# Design review: a nanobody against 3-hydroxyacyl-CoA dehydrogenase

The target was 3-hydroxyacyl-CoA dehydrogenase, an enzyme of fatty acid β-oxidation. Its site comprised a β-strand, which paired with the nanobody's CDR3, along with nearby loops and a helix.

Target sequence: MRQDRFAGLHFFNPVPMMKLVEVIKTPMTSQKTYESLIDFTKALGKHPVSCKDTPGFIVNRLLVPYLMEAVRLYERGDASMEDIDTSMKLGAGYPMGPFELLDYVGLDTVKFILDGWYETDAKNPLFQPVMSLKKLVAENKLGKKTGEGYYKYK

Starting nanobody: EVQLVESGGGLVQAGGSLRLFCAASGFTHDLDTTSWLRQAPGKRREWVALIDSEGSTRYADSVKDRFTISRDNAKNTVSLQMNSLKPEDTAIYFCARYNFYRRGGFSLVFVYWGQGTQVTVSS

A model of the two together, with the target as the first chain:
């Protein structure tokens, strides 16, 4: 196995709609291999970005802790879910608020990612388990795909 | 040992045709995705055509309607039929194979490539 000939590609679901691909370089990935994967990704009509092999790469590493902080704000009773979503949309220009996004992505998916990071770095306050997420997943309220998550869907 | 070998290159007059072949040996699984790329002297490597594991094809605008990529899974070969050749098609042509090992939305990708085959189009 040639260590210089491989790298990672991280696609985002739904793949036909999501343009971003994270191209994940290892310390052994040759420039020729990297350039080939940049070209391949563009040939698929995607926009490549580069990232080292770090947990969560770029998008998940930034987005999952942000979503958990929104849940923690809600669990402390500091604001309602609806007002938190509205505030991020109007105040920061987000396309969805954090609870809408949690339900869109799927609570089981987010919990799986968070649990994995918690197992490897349990002292990190950003990775601490959150009660409402644990409860909703245990009740099979996984978001839009199940008809209910943080919100209810018809 | 895993090998990709390109063949079918040569000298041809403008307007002519060539068929390139990419033969794979030493692989223990079916072909995944295969691309043809080319590199002219002093220029960056450019993508030409792609055929994925499901047989879907894509082409660079510069070769669309003149080149056709096809695959023979039984022989583990991919070919590139090049028609209406132009002097600007002169390049070394490489095939590349991308083997995916998927885990959810993440894939480890191995990239294999051959030594290339020279195509020269004279006016």
């Amino acid at each position: 196995m040639r260590q210089d000939r491989f790298a990672g590609l991280h696609f985002f679901n739904p793949v036909p709609m999501m343009k971003l691909v994270e191209v994940i370089k290892t310390p052994m990935t040759s420039q020729k291999t990297y350039e080939s994967l940049i070209d391949f990704t563009k040939a698929l009509g995607k926009h490549p970005v580069s990232c080292k092999d770090t947990p969560g790469f770029i998008v998940n590493r930034l987005l999952v802790p942000y979503l958990m902080e929104a849940v923690r704000l809600y669990e402390r009773g500091d604001a309602s879910m609806e007002d938190i979503d509205t505030s991020m949309k109007l105040g920061a220009g987000y396309p969805m608020g954090p609870f809408e996004l949690l339900d869109y992505v799927g609570l089981d998916t987010v919990k799986f990612i968070l649990d994995g990071w918690y197992e490897t770095d349990a002292k990190n306050p950003l990775f601490q388990p959150v009660m409402s997420l644990k409860k909703l997943v245990a009740e099979n309220k996984l978001g839009k795909k199940t008809g209910e998550g943080y919100y209810k869907y018809k | 040992e895993v090998q990709l070998v390109e063949s079918g290159g040569g000298l041809v007059q403008a307007g002519g045709s060539l068929r390139l072949f990419c033969a794979a040996s030493g692989f223990t699984h079916d072909l995944d995705t295969t691309s043809w790329l080319r590199q002219a002297p002093g220029k960056r490597r450019e993508w030409v055509a792609l055929i994925d594991s499901e047989g879907s094809t894509r082409y660079a605008d510069s070769v669309k309607d003149r080149f056709t990529i096809s695959r023979d899974n039984a022989k583990n070969t991919v070919s590139l039929q090049m028609n209406s050749l132009k002097p600007e098609d002169t390049a070394i042509y490489f095939c590349a194979r991308y083997n995916f090992y998927r885990r959810g939305g993440f894939s480890l990708v191995f990239v294999y490539w051959g030594q290339g085959t020279q195509v020269t189009v004279s006016s």

All structures and outcomes here were computed predictions, not experimental results. Each mutant was made from the baseline, the best design up to that point, and compared with it. Numbering is sequential along each chain rather than by an antibody scheme.

## CDR3 along the strand, and its neighbours on the helix

Predicted binding under F106Y was greatly improved, and this mutant became the baseline. Tyr106 kept the ring's contacts with target Gly8, His10 and Phe57 and exchanged Leu9 for Ile24. Binder Tyr101 and Phe110 gained packing, although Gly105 lost its backbone hydrogen bond to target Phe11. The added hydroxyl had no evident hydrogen-bond partner, so it may have helped by reseating the loop.

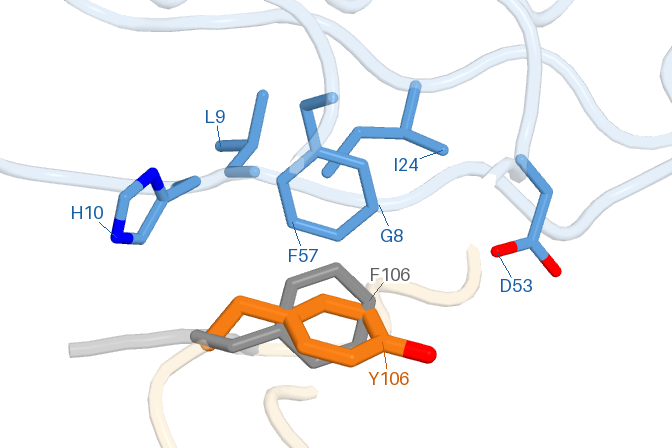
F106Y, with the old side chain gray, the new one orange, and target residues including Gly8, His10, Ile24 and Phe57 blue. Each close-up shows one of several predicted models, with close polar atoms joined by dashes; the text follows the consensus of the predictions, so the two can differ.

According to the model, F110W/V111W sharply decreased binding. Phe110 had rested against target Arg2, Arg5 and Phe6, while Val111 had bonded to the target's Arg5 backbone and touched its Thr33 and Leu37. The mutant could not be placed reliably, perhaps because an indole overfilled the valine's space.

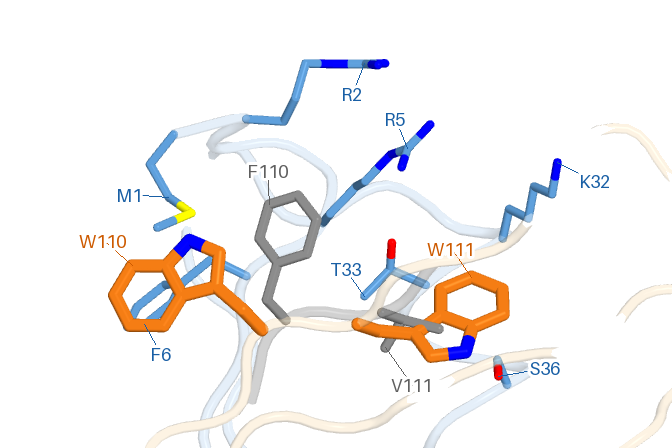
F110W/V111W beside target Arg2, Arg5, Phe6 and Thr33.

With L50Y/V109D, the complex was expected to form far less readily. Leu50 had contacted target Ala43 and Leu44, and Val109 had paired with target Ala7 while facing Leu9 and Leu37. No dependable pose emerged. Burying a carboxylate between leucines was a plausible cause, though neither mutation was tested alone.

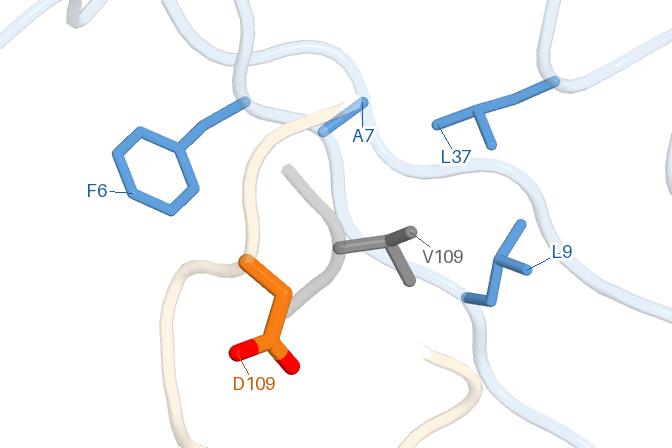
V109D, laid onto the baseline pose, with target Ala7, Leu9 and Leu37.

The T33I/F110W mutant was predicted to bind less tightly than the baseline. Binder residue 33 touched target Phe40 either way. Trp110 kept target Phe6 but traded Arg2 and Arg5 for Met1, and binder Tyr101 came away from Phe6. The larger ring may have fitted this end of the strand poorly.

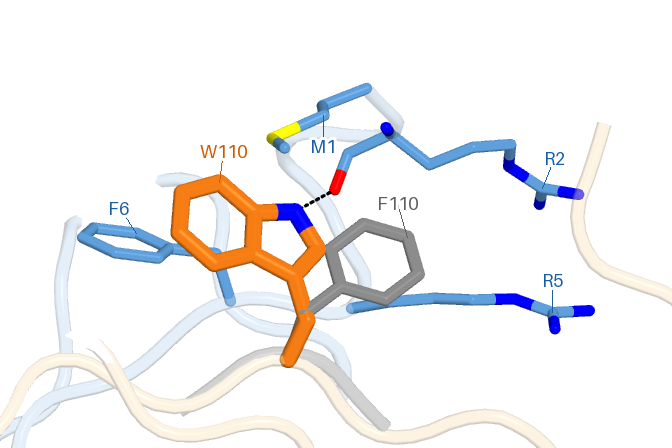
F110W near target Met1, Arg2, Arg5 and Phe6.

Carrying S107T/L108F, the binder formed a weaker modelled interaction. Thr107 retained the backbone bond to target Leu9, but Phe108 met only target Phe6, where leucine had also reached Ala7. Binder Tyr106 lost target Gly8 and Ile24, suggesting that the disturbance spread along the loop.

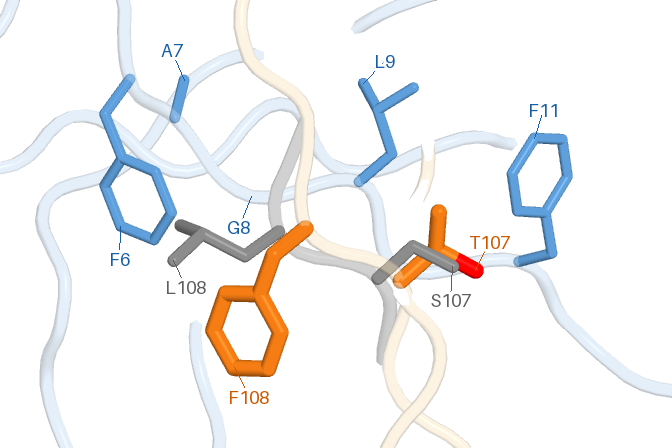
S107T/L108F along target Phe6, Ala7, Gly8 and Leu9.

Computed binding under Y106G/L108I was severely impaired. Gly106 only grazed target Leu9 and His10, and Ile108 loosened the packing against target Phe6 and Ala7. Removing the ring probably cost both buried surface and loop rigidity, though the β-branched isoleucine may have contributed.

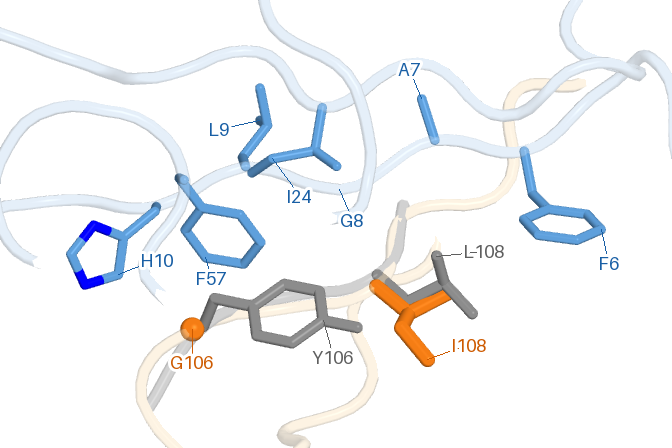
Y106G/L108I with target Phe6, Ala7, His10, Ile24 and Phe57.

## The N-terminal arginines, the strand and the helix face

In the model, R58K/F110E increased binding, and both mutations were carried forward. Lys58 stayed against target Leu44 but lacked arginine's hydrogen bond to the Ala43 backbone. Glu110 kept only target Phe6, while binder Tyr112 replaced Trp113 against target Arg5. An acid plausibly suited the nearby target arginines, although no salt bridge to them appeared.

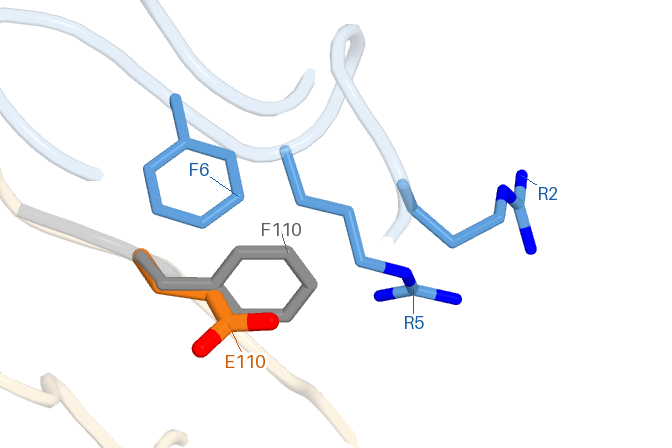
F110E beside target Arg2, Arg5 and Phe6.

After V109Q/V111W, the complex was predicted to form much less readily. Both valines had made backbone bonds to the target strand and packed against target Leu37, and the mutant had no trustworthy pose. A polar amide and a bulky indole were likely poor substitutes for compact, strand-favoring side chains.

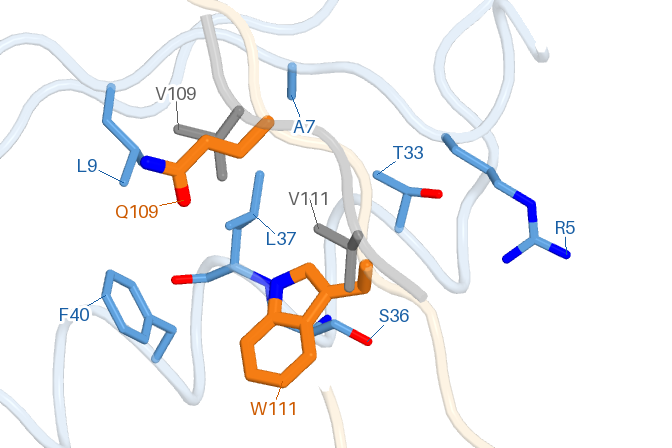
V109Q/V111W, laid onto the baseline pose, with target Arg5, Ala7, Leu9, Thr33 and Leu37.

The L50M/S107Y mutant was computed to bind more tightly and became the baseline. Leu50 had by then touched only target Ala43, whereas flexible Met50 also reached Phe40 and Leu44. Tyr107 preserved the backbone bond to target Leu9 and added packing against Phe11. Either extension of hydrophobic contact could have explained the gain.

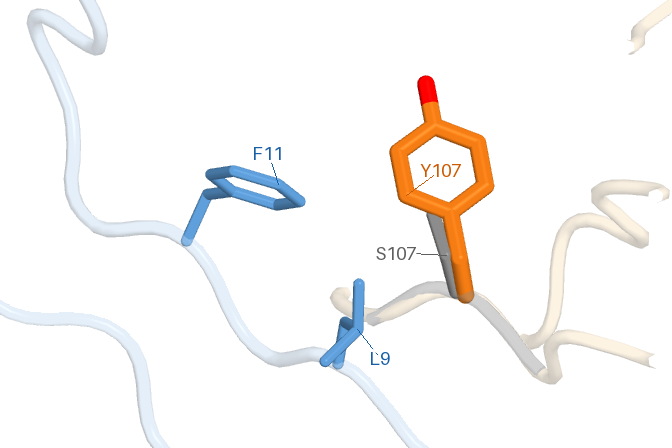
S107Y next to target Leu9 and Phe11.

Carrying Y98M, the binder roughly matched the baseline in predicted strength, so Tyr98 stayed. Methionine covered target Leu37 and Phe40, as tyrosine had, and added Ser36, while binder Val111 lost its Leu37 contact. An aromatic ring seemed dispensable here.

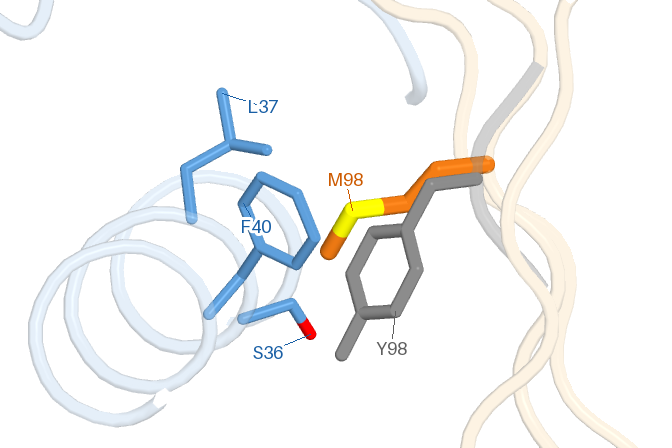
Y98M against target Ser36, Leu37 and Phe40.

Modelled binding under E110W was impaired. Tryptophan kept target Phe6, added Met1 and Arg5, and hydrogen-bonded to the Arg2 backbone, but binder Met50, Tyr101 and Tyr106 each lost packing. Those losses, or the missing negative charge, apparently outweighed the local gains.

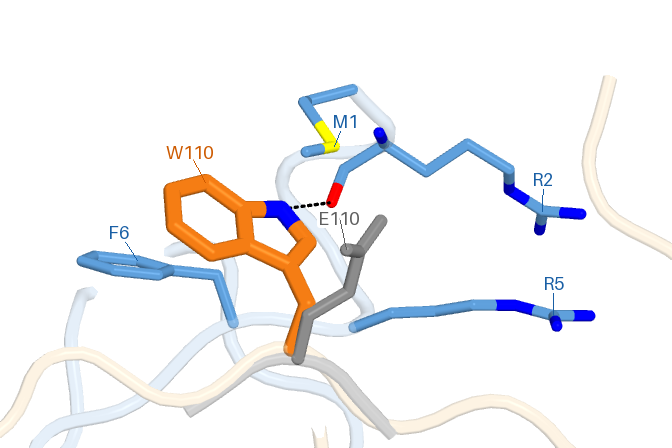
E110W among target Met1, Arg2, Arg5 and Phe6.

## The flanks of the paired strand and the helix end

According to the model, Y112D left binding essentially unaffected, and it was not kept. Tyr112 had leaned on target Arg5, whereas Asp112 formed salt bridges with both Arg2 and Arg5. The cost of stripping water from these charges may have cancelled their attraction.

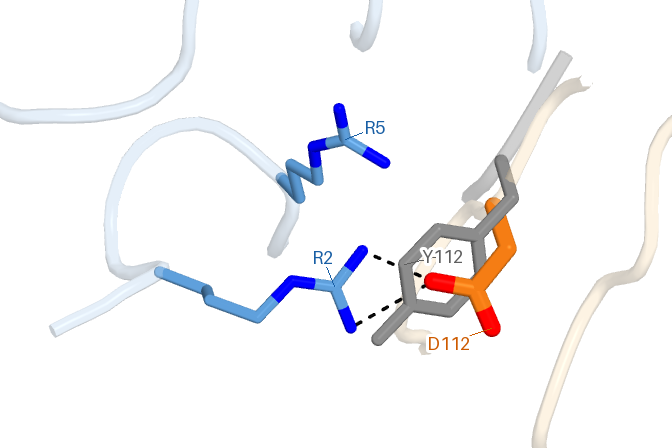
Y112D with target Arg2 and Arg5.

With Y106F/Y112P, the complex was expected to form far less readily. Phe106 retained target Gly8, His10 and Phe57, Pro112 scarcely reached target Arg5, and binder Met50 and Lys58 both lost target Leu44. These changes hardly explained so large a drop. It agreed with the earlier preference for Tyr106, although proline may also have strained the backbone.

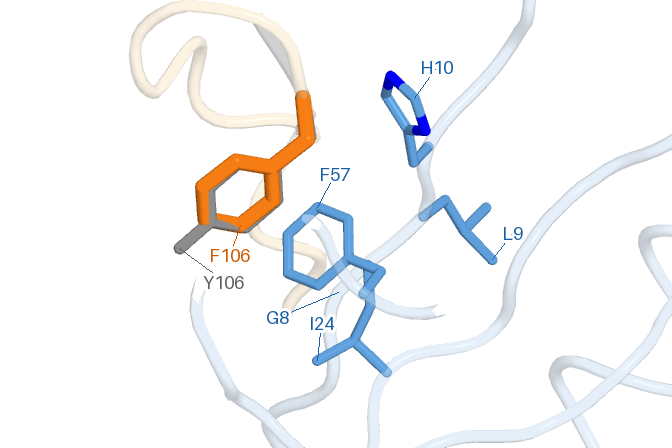
Y106F near target Gly8, His10, Ile24 and Phe57.

The T33V/K58R mutant was predicted to bind about as tightly as the baseline, which stood. Binder Val33 touched target Phe40 as threonine had, and Arg58 added hydrogen bonds to the backbone of target Ala43 and Leu44. Arginine's return at no apparent cost suggested, without proving, that Glu110 had driven the gain from R58K/F110E.

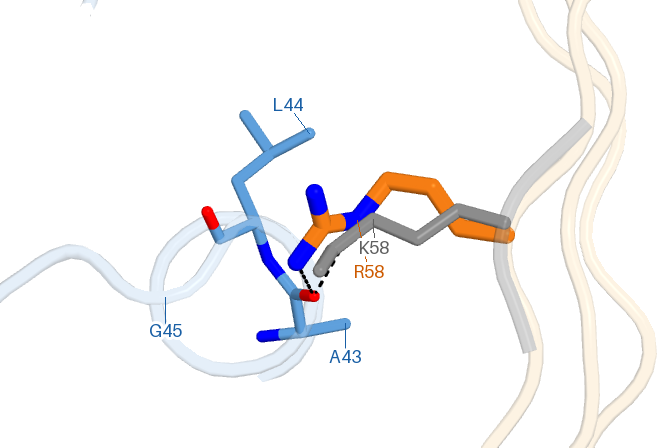
K58R beside target Ala43, Leu44 and Gly45.

Carrying Y107S/E110F, the binder made a weaker computed interaction. Ser107 held the backbone bond to target Leu9 but gave up Phe11, and Phe110 regained target Arg2 and Arg5. Losing the ring at 107, the charge at 110, or both could have been responsible.

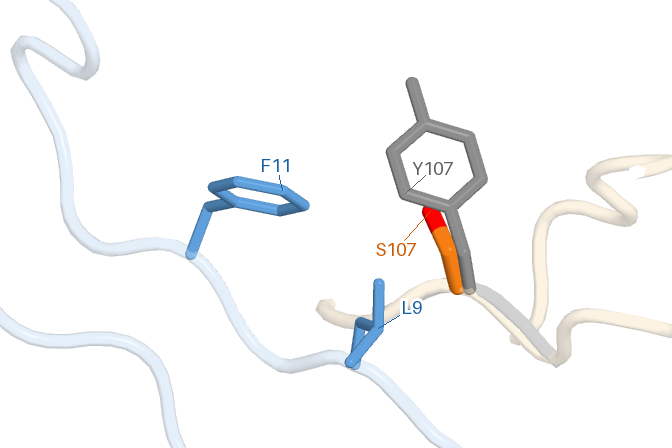
Y107S with target Leu9 and Phe11.

Predicted binding under Y112K was preserved, and the baseline was unchanged. Lysine only brushed target Arg5, against which tyrosine had packed. Since either charge was tolerated, this side chain probably contributed little.

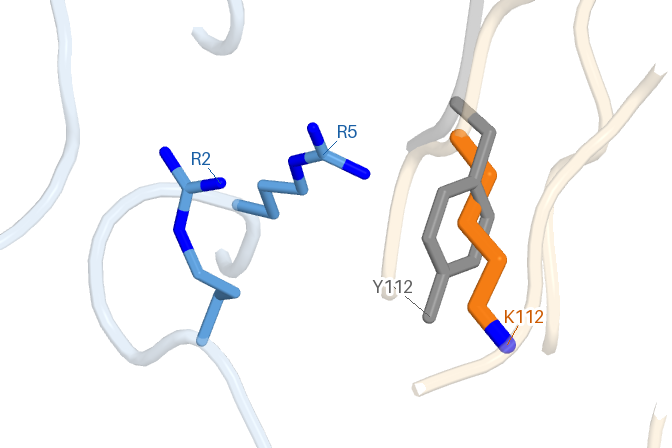
Y112K near target Arg2 and Arg5.

In the model, L108H/E110H decreased binding. Both histidines kept contact with target Phe6 and His110 added Met1, while binder Tyr112 lost target Arg5. Greater polarity at 108 or removal of the acid at 110 may have been the cost.

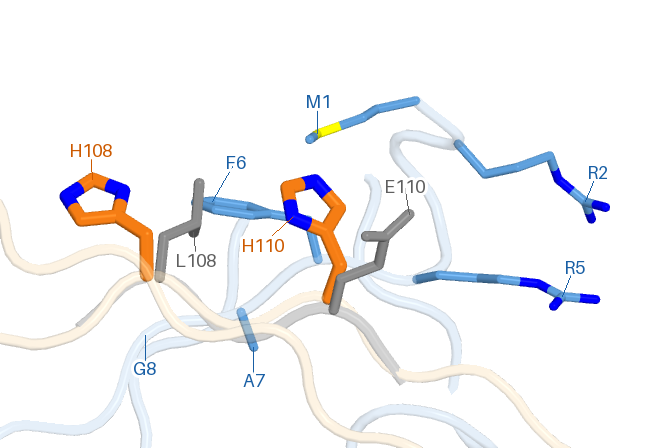
L108H/E110H alongside target Met1, Arg2, Arg5 and Phe6.

## The whole interface

The best design carried L50M/R58K/F106Y/S107Y/F110E. It was predicted to bind far better than the starting nanobody, and its interface was modelled with confidence.

Final sequence: EVQLVESGGGLVQAGGSLRLFCAASGFTHDLDTTSWLRQAPGKRREWVAMIDSEGSTKYADSVKDRFTISRDNAKNTVSLQMNSLKPEDTAIYFCARYNFYRRGGYYLVEVYWGQGTQVTVSS

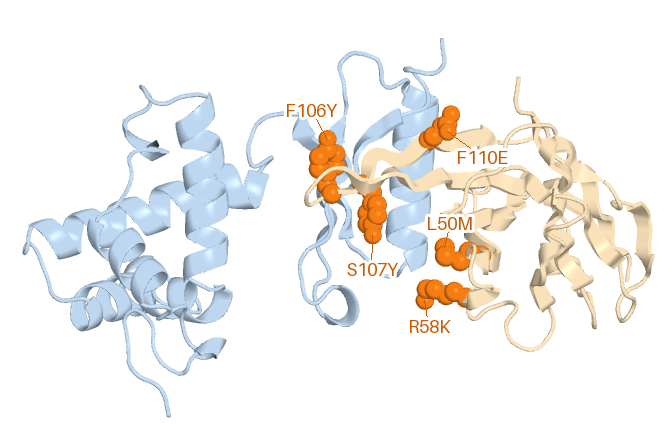
The final complex, with the target pale blue, the binder pale orange, and side chains that differ from the start as orange spheres.

The predictions favored a CDR3 that paired through the backbone of residues 107, 109 and 111 with target Leu9, Ala7 and Arg5. The clearest side-chain preference was tyrosine at 106, against target His10 and Phe57. Paired mutations also supported valines at 109 and 111, leucine at 108 and tyrosine at 107, while glutamate appeared to suit 110, near the target's arginines.

On the helix, target Leu37, Phe40, Ala43 and Leu44 called for hydrophobic cover, supplied by binder Met50, Trp47, Phe100 and either tyrosine or methionine at 98. Binder positions 33 and 58 accepted conservative changes together, and 112 accepted either charge.

The predictions argued against tryptophan at 110 and, on evidence from double mutants only, against other rings at 108 or 110, glycine at 106, polar residues at 109, tryptophan at 111 and proline at 112. Extra hydrogen bonds or salt bridges at the rim did not by themselves improve predicted binding.